The target is a MIP18 family-like domain-containing protein from Bacteroidota. The site is a helical face carrying I4, F5, A8, Q9, T12 and K13, flanked by a patch around S22, T24 and N25 and by the stretch from D31 to E35, which runs into a strand. Every structure and binding outcome here is a computer prediction, not a measurement.

Target sequence: MNTIFDLAQRITKVEHPYIKNSLTNLGIVTDIDLEDDLVQLEFVWPFPNIPIREELIASIENVVNDLGFKLSFTERIMTPQEKNEFLVLEKSGWKGKPKA

The binder is a nanobody, starting from this sequence: EVQLQASGGGLVQAGGSLRLSCAASRSLRQFLAMGWYRQAPGKQRELVASILLGGSTNYPDSVKGRFAISRDNAENTVYLQMNSLKPEDTAVYYCNTIDLRGREFWGQGTQVTVSS

The two are predicted to dock like this:
């Protein structure tokens, strides 16, 4: 497996702490590209002021740094369509305690 | 689940060109990485082209400048343009993908034979 596929494998395995799904499949991390040793990507938030924003960024940055790359990123808010798709995945993969 | 169908292989003389196609059963936007591997008899499978969701491509030195990977998102198809073919390019060529959950999918091989 080469460097690009190693990067893809590691990034796609980063899961949301509260949702049984990867950050990439949830649409929170997208537009991933690599130029030299710089990984470029976009964080797309389902809501403004995400309480765990820094935790989510760090989870990706750690993986990128482990592979010897630097991280550059931009941020934006999900469109209504992106949010709808996220909410479906959130509901199906929620890791919270079983309700009583 | 994900089906990848590779085609376009065949017999070509040295110096010739071929274009391989890999049709996916899902939108290419659902894959973080897509690529082409080849395997010649008695050798290990090797990556010859890859493309990231963001569009960056990568090639080993053995094919750089001769092979070009591209994609058509409307047709859900990844291409490998192979130019200036050499007998050492003779192999079975496979497309593969890594989806947004890190699952890996492989197409069936297509034979490329380059005669001297």
């Amino acid at each position: 497996m080469n460097t690009i596929f190693d990067l893809a494998q590691r990034i796609t395995k980063v899961e949301h702490p509260y949702i049984k799904n990867s950050l990439t499949n949830l649409g929170i991390v997208t537009d991933i590209d690599l130029e030299d040793d710089l990984v470029q990507l976009e964080f797309v938030w389902p809501f403004p002021n995400i309480p765990i924003r820094e935790e989510l960024i760090a989870s990706i940055e750690n993986v990128v740094n482990d592979l010897g790359f630097k991280l550059s990123f931009t941020e934006r808010i999900m469109t209504p369509q992106e949010k709808n798709e996220f909410l479906v995945l959130e509901k199906s993969g929620w890791k919270g305690k079983p309700k009583a | 689940e994900v089906q990848l169908q590779a085609s376009g292989g065949g017999l070509v003389q040295a110096g010739g060109s071929l274009r391989l196609s890999c049709a996916a059963s899902r939108s290419l936007r659902q894959f973080l990485a897509m690529g082409w591997y080849r395997q010649a008899p008695g050798k290990q499978r090797e990556l010859v082209a890859s493309i990231l969701l963001g569009g960056s491509t990568n090639y080993p030195d053995s094919v750089k400048g001769r092979f070009a990977i591209s994609r058509d998102n409307a047709e859900n198809t990844v291409y490998l343009q192979m130019n200036s073919l050499k007998p050492e390019d003779t192999a079975v060529y496979y497309c593969n993908t890594i989806d947004l959950r890190g699952r890996e999918f492989w197409g069936q091989g297509t034979q490329v034979t380059v005669s001297s």

Numbering runs sequentially along each chain, with no antibody scheme. At the start, the binder's CDR1 and CDR2 loops cover target I4, F5 and A8, CDR2 hydrogen-bonds to the stretch leading into the strand, and CDR3 reaches from F5 to N25. Each round mutates the binder and compares it with the baseline, the best design so far.

Following A33I, L52E and G102Y, how does the binder compare with the baseline? It is predicted to bind far worse, and no reliable complex emerges. In the baseline, A33 rests on target F5, L52 lies against target I4, D33 and L34, and the backbone of G102 hydrogen-bonds to target T12 and K13. Glutamate near D33 could be repelled, and the other mutations add bulk where space may be short.

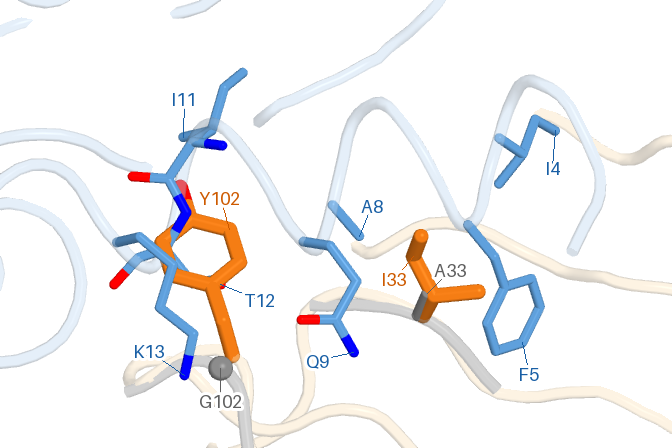
G102Y and A33I are overlaid on the earlier pose near target F5, T12 and K13, with old side chains gray, new ones orange and target residues blue. Only one of the repeated predictions is pictured each time, with dashes for its possible hydrogen bonds; a bond that most other predictions lack is treated as absent in the text.

How would you rate M34V, G55K, N58D and I98V? Beneficial, the prediction says, and they become the baseline. In CDR2, D58 keeps the contact with target I4, adds N2 and hydrogen-bonds to T3. In CDR3, V98 stays on target F5 and Q9 and trades A8 for T12. V34 and K55 hardly reach the target. Binder E104 gains a hydrogen bond to target Q9, while G54 loses its backbone bond to target I32. The added polar contacts may help, but no mutation can be credited alone.

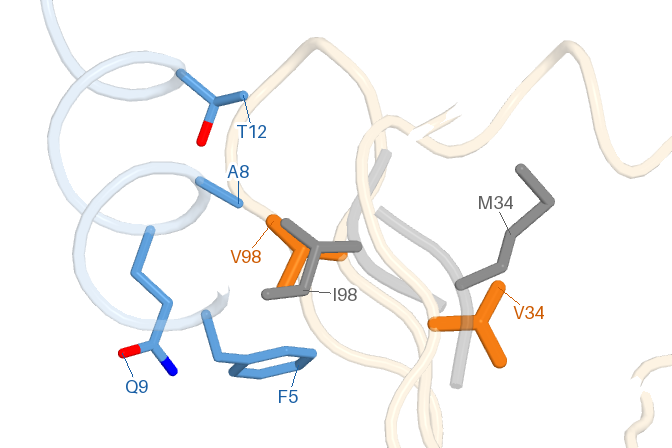
I98V and M34V appear with target F5, A8, Q9 and T12.

What do G35R, S50L and L100V do to binding? They weaken it greatly in the model, which cannot place the binder with confidence. Binder G35 and S50 both lie by target F5, where larger side chains may not fit. Leucine also cannot replace the side-chain hydrogen bond that S50 could offer target N2, and valine shortens the side chain lying on target T24 and N25.

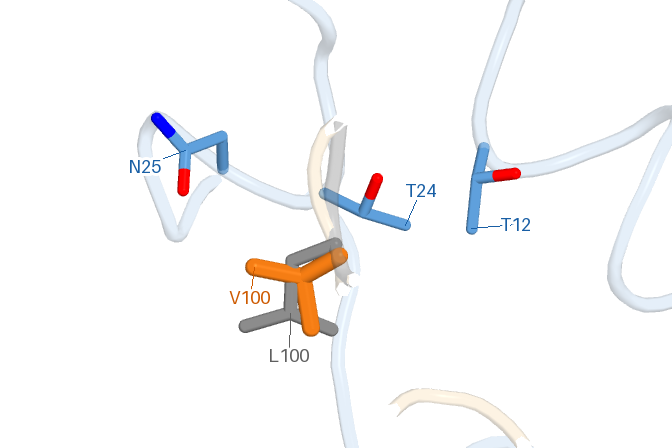
L100V is overlaid on the earlier pose beside target T12, T24 and N25.

Is binding diminished in the G35I, N96I, D99N variant? Yes, predicted binding drops sharply. I35 now presses on target F5, which glycine only brushed, but position 96 and binder A33 both lose their hold on that ring. N99, like the aspartate, only grazes target T12, and binder L100 loses a backbone bond to target N25. Extra bulk around F5 seems to displace existing contacts.

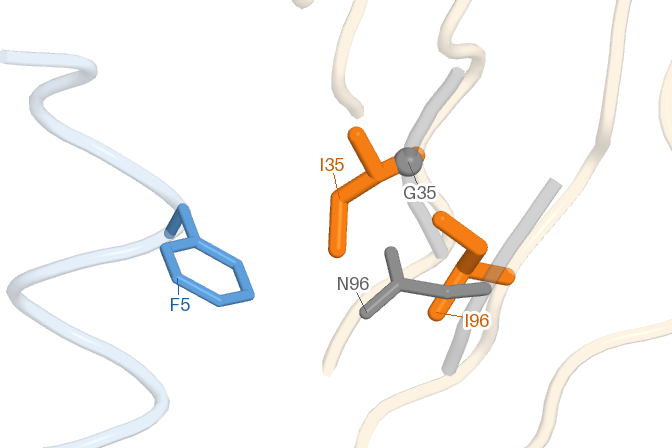
G35I and N96I are shown around target F5.

Is the L32W, V34A, L52V, S56M variant predicted to bind more strongly? No, it appears to bind far more weakly, with no dependable pose. Binder L32 sits against target A8, T12 and I32, a space that may be too tight for tryptophan. Methionine removes the S56 hydroxyl from its hydrogen-bonding place by target D33 and L34. The two remaining mutations shorten side chains near target F5 and I4.

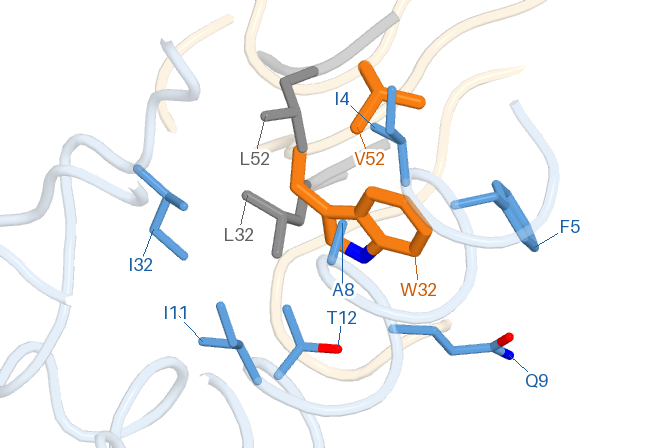
L32W and L52V appear with target I4, A8, T12 and I32.

If you tried L32G, S50Q, L52I and S56T, what would you anticipate? A steep decline is predicted, and the docking is uncertain. Glycine strips away the CDR1 side chain covering target A8, T12 and I32, while glutamine adds length beside target F5. Isoleucine and threonine look conservative, but both branch close to the backbone and could disturb the fit of CDR2 against target D33.

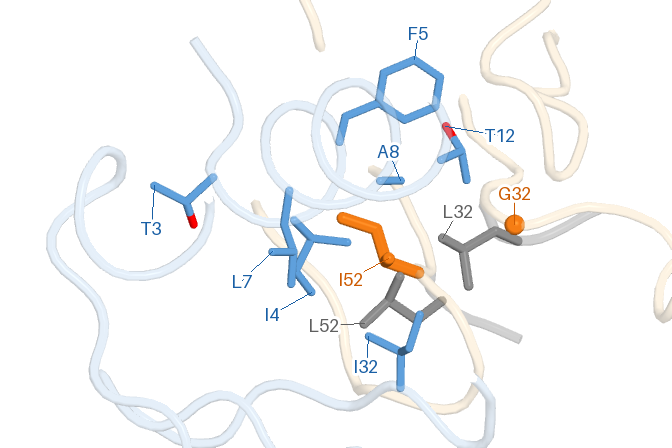
L52I and L32G are overlaid on the earlier pose near target I4, A8 and I32.

With L52M, K55Y, S56V and D58T, how does the binder measure up? Its predicted binding is much worse, and no convincing complex forms. All four mutations fall in CDR2. Valine has no hydroxyl to continue the S56 bonds to target D33 and L34, and threonine may not reproduce the D58 bonds to target T3. The loop plausibly loses two polar anchors at once.

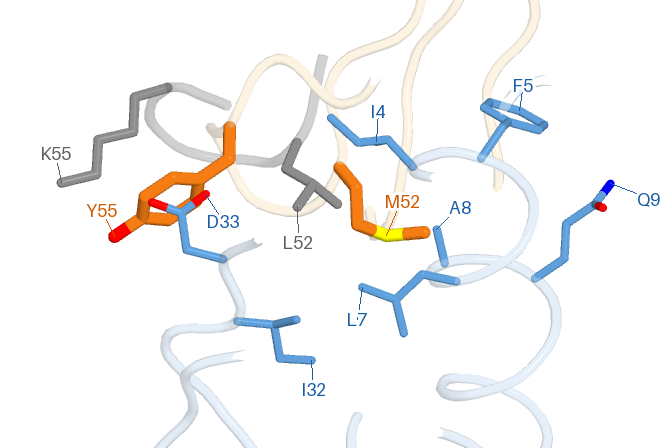
L52M and K55Y are overlaid on the earlier pose near target I4, I32 and D33.

How do A33K, T57S and L100V rate? Very harmful, most likely, as the model finds no trustworthy pose. Lysine puts a long, charged side chain where alanine meets the nonpolar ring of target F5. Binder T57 only skims target I4. L100V again alters the contact with target T24 and N25, but its own effect cannot be separated from those of its companions.

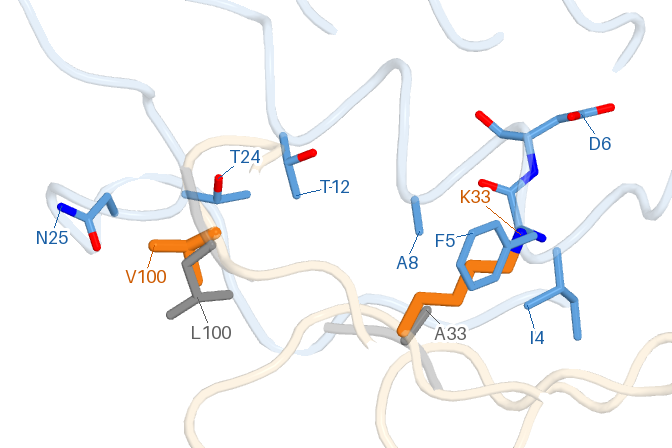
L100V and A33K are overlaid on the earlier pose with target F5, T24 and N25.

What happens to binding with S56D, Y59R, N96W and R101N? It is expected to weaken greatly, and the binder's placement is unresolved. Aspartate at 56 would face the like charge of target D33, and tryptophan at 96 could crowd target F5. R101N shortens a side chain resting on target N25, whereas binder Y59 has no lasting contact to lose.

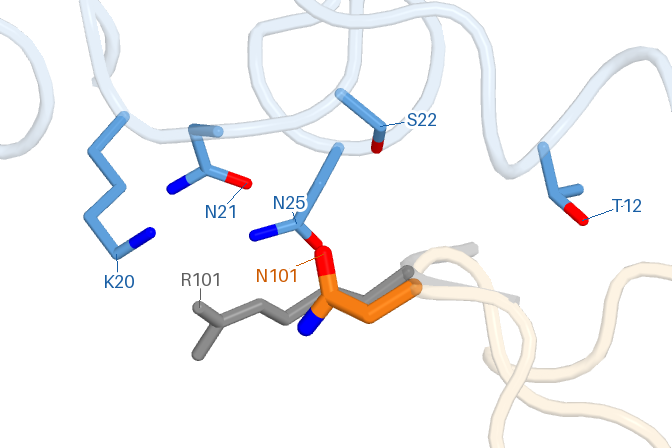
R101N is overlaid on the earlier pose near target N21, S22 and N25.

Do Q30N, A33E, L53I and D99S diminish binding? Yes, severely in the prediction, which yields no credible pose. Binder Q30 and L53 make no steady contact, and D99 only grazes target T12. That leaves A33E as the natural suspect, since it brings a charge against target F5. Isoleucine, lysine and glutamate, all larger than alanine, have each appeared here in a losing variant.

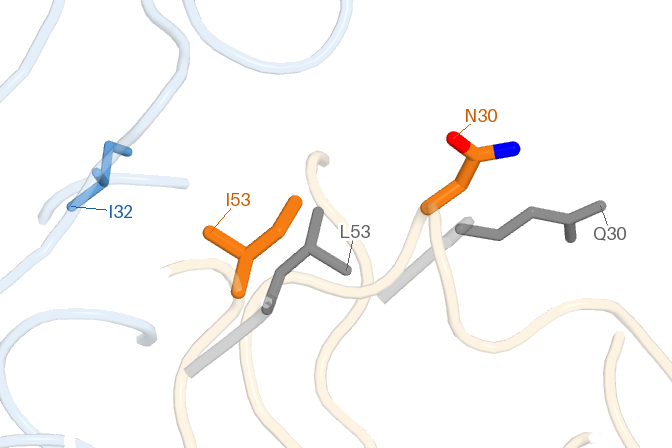
L53I and Q30N are overlaid on the earlier pose with target I32.

Do I51W, D58E and G102K make for stronger predicted binding? No, it appears far weaker, and the pose is unreliable. Tryptophan adds bulk at a position that just brushes target I4. Glutamate keeps the charge of D58, but its extra length may misalign the bonds to target T3. Lysine replaces a flexible glycine whose backbone bonds to target K13, bringing two positive charges close.

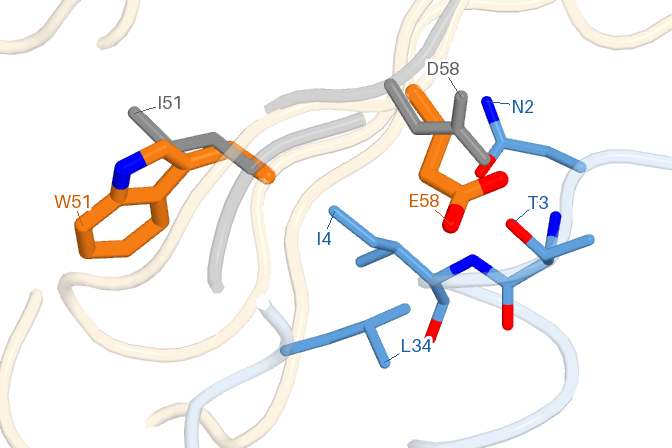
D58E and I51W are overlaid on the earlier pose near target N2, T3 and I4.

What would you expect from L28I, F31I and N96A? A large improvement is predicted, and all three join the baseline. Positions 28 and 31 in CDR1 have no steady target contact before or after, though they could shape the loop. A96 touches target F5 as asparagine did, and binder E104 now also lies against target Q9. A small nonpolar group may suit the ring better than an amide, but the contacts do not fully explain the gain.

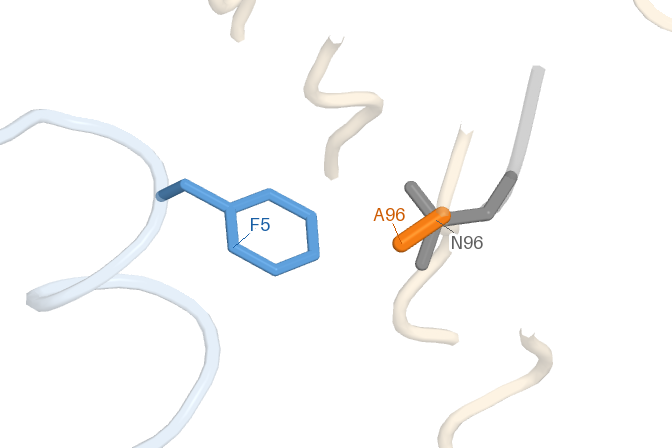
N96A is shown beside target F5.

After S50G, L53I and T97I, how does the binder compare? It is predicted to bind better, and this becomes the baseline. Glycine gives up the contacts serine had with target I4 and F5, I53 stays clear of the target, and I97 only skims F5, as threonine did. The contacts offer no direct explanation. Removing the serine might leave room for the target helix, consistent with the losing leucine and glutamine variants at 50.

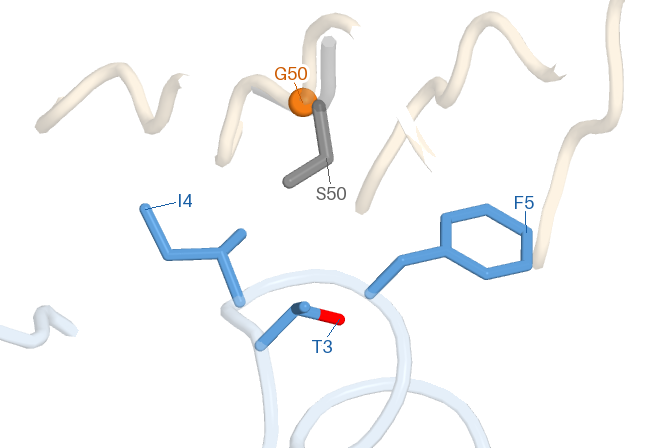
S50G appears with target T3, I4 and F5.

How should I51P, L52F and G102D be rated? Strongly harmful, according to the model, which settles on no firm pose. Proline removes a backbone hydrogen-bond donor and could distort CDR2, just as phenylalanine enlarges the side chain against target I4 and D33. Aspartate at 102 might seem a good partner for target K13, but the existing bond uses the backbone, whose shape may depend on glycine.

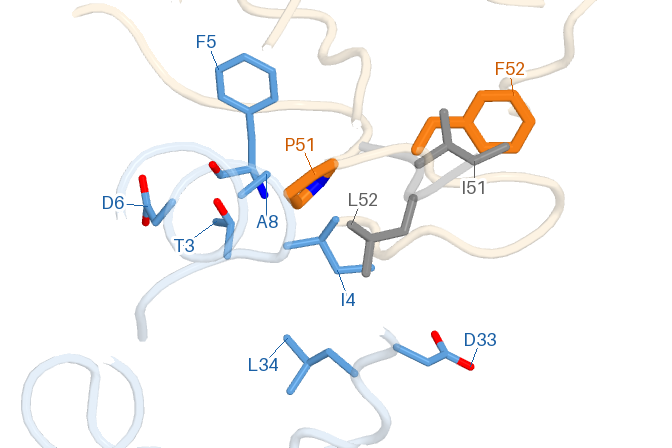
L52F and I51P are overlaid on the earlier pose near target I4, D33 and L34.

What is the effect of G35I, D58F, V98H and R101Q? Predicted binding weakens greatly, and the pose shifts. F58 touches target I4 and F5 but lacks the bond that aspartate by now makes to the I4 backbone. H98 keeps target F5 while losing Q9 and T12, and I35 has no steady contact. Q101 gains a hydrogen bond to target N25, and binder R29 a salt bridge to target E85, but framework contacts with target T3 and F5 disappear. The new bonds apparently cannot offset the altered fit.

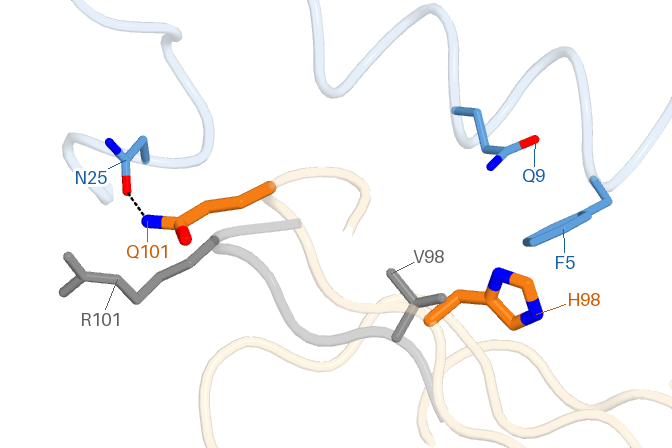
V98H and R101Q appear with target F5, Q9 and N25, the old binder overlaid on the new pose.

Is binding reduced by D58N, D99S and E104L? Yes, the prediction is plainly worse. N58 preserves the backbone bond to target I4, and S99 still only grazes target T12. The clearest change is at 104, where leucine touches target F5 but gives up the hydrogen bond to Q9 and the salt bridge to K13. That lost polar pairing is a plausible cause, though binder L100 also slips off target N25.

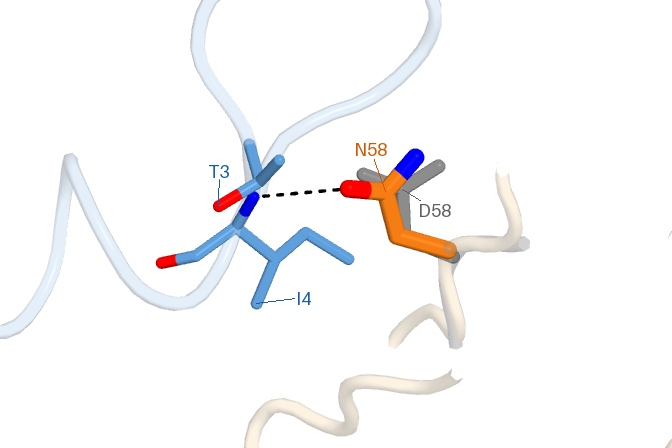
D58N is shown with target T3 and I4.

Is the L52I, A96V, L100S, R101S variant predicted to bind more tightly? No, it appears much weaker, although many contacts survive. I52 keeps target I4 and exchanges D33 for I32. V96 remains on target F5, while binder V98 loses Q9. S100 retains the backbone bonds and swaps packing on target N25 for a hydrogen bond, and S101 still touches N25. Valine may crowd the ring, and two serines may cover the T24 and N25 patch poorly.

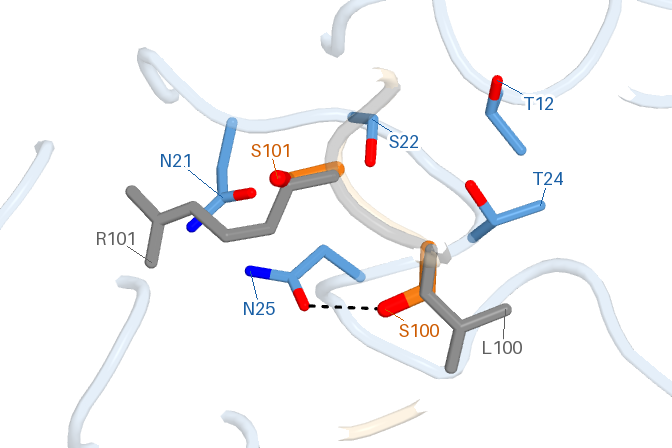
L100S and R101S appear with target S22, T24 and N25.

What outcome would you anticipate for G50S, K55G, D58E and I97T? A large decline is predicted. Three of these undo accepted mutations. In the current baseline K55 lies against target D31 and D33 and forms a salt bridge with D31, which glycine cannot supply. Binder E104 loses its salt bridge to target K13 too. E58 keeps the backbone bond to target I4, while S50 and T97 scarcely touch the target. The lost charge pairs probably contribute.

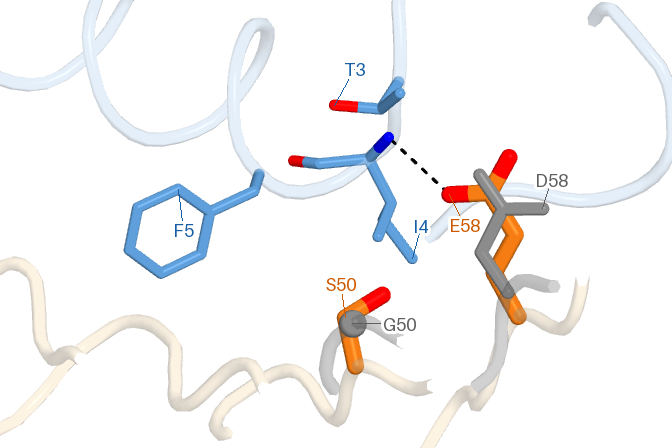
D58E and G50S appear with target T3, I4 and F5.

Following L52F, T57L and D58S, how does the binder stand against the baseline? Its modelled binding is far worse. F52 keeps target I4 and reaches A8 and I32 but leaves D33. S58 still touches target I4 without the backbone hydrogen bond, and L57 loses even the faint contact threonine had there. Wider nonpolar contact seems a poor exchange for the original CDR2 fit.

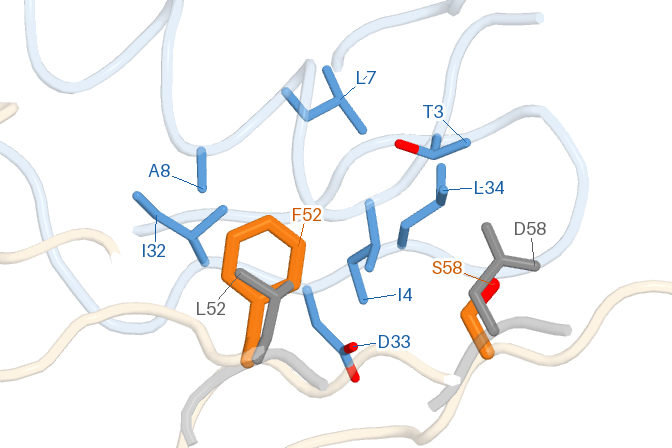
L52F and D58S appear with target I4, A8, I32 and D33.

The best design overall carries L28I, F31I, M34V, S50G, L53I, G55K, N58D, N96A, T97I and I98V. It is predicted to bind far better than the starting nanobody, and its interface is modelled with confidence.

Final sequence: EVQLQASGGGLVQAGGSLRLSCAASRSIRQILAVGWYRQAPGKQRELVAGILIGKSTDYPDSVKGRFAISRDNAENTVYLQMNSLKPEDTAVYYCAIVDLRGREFWGQGTQVTVSS

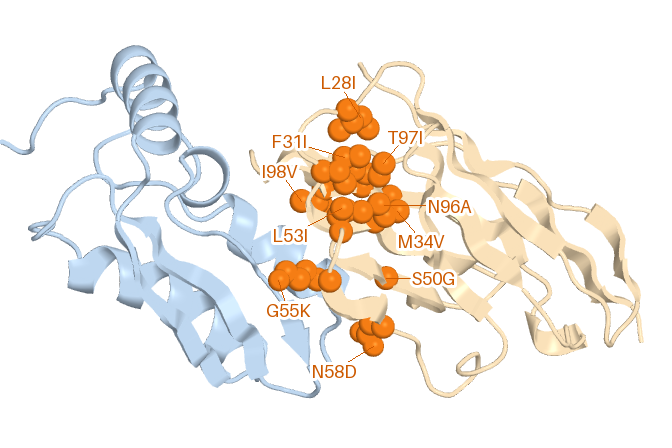
The final complex shows the target in pale blue and the binder in pale orange, with side chains that differ from the start as orange spheres.

The mutations always come in groups, so preferences at single positions are inferences. Around target F5, the predictions favor a roomy, largely nonpolar pocket: binder A33, A96 and V98, framework Y37 and L47, and glycines at 35 and 50. Leucines at binder 32 and 52 cover target A8, I32 and I4, and every variant replacing either fares worse.

Around that center, the predictions favor matched polar partners. Binder K55 pairs with target D31, S56 hydrogen-bonds to target D33 and L34, D58 bonds to the backbone of target I4, and E104 engages target Q9 and K13. In CDR3, L100 and R101 cover the target's T24 and N25 patch, while the backbones of L100 and G102 supply hydrogen bonds. The predictions argue against added bulk or charge beside target F5, an acid facing target D33, any side chain at binder 102, and trading an established polar contact for more hydrophobic surface.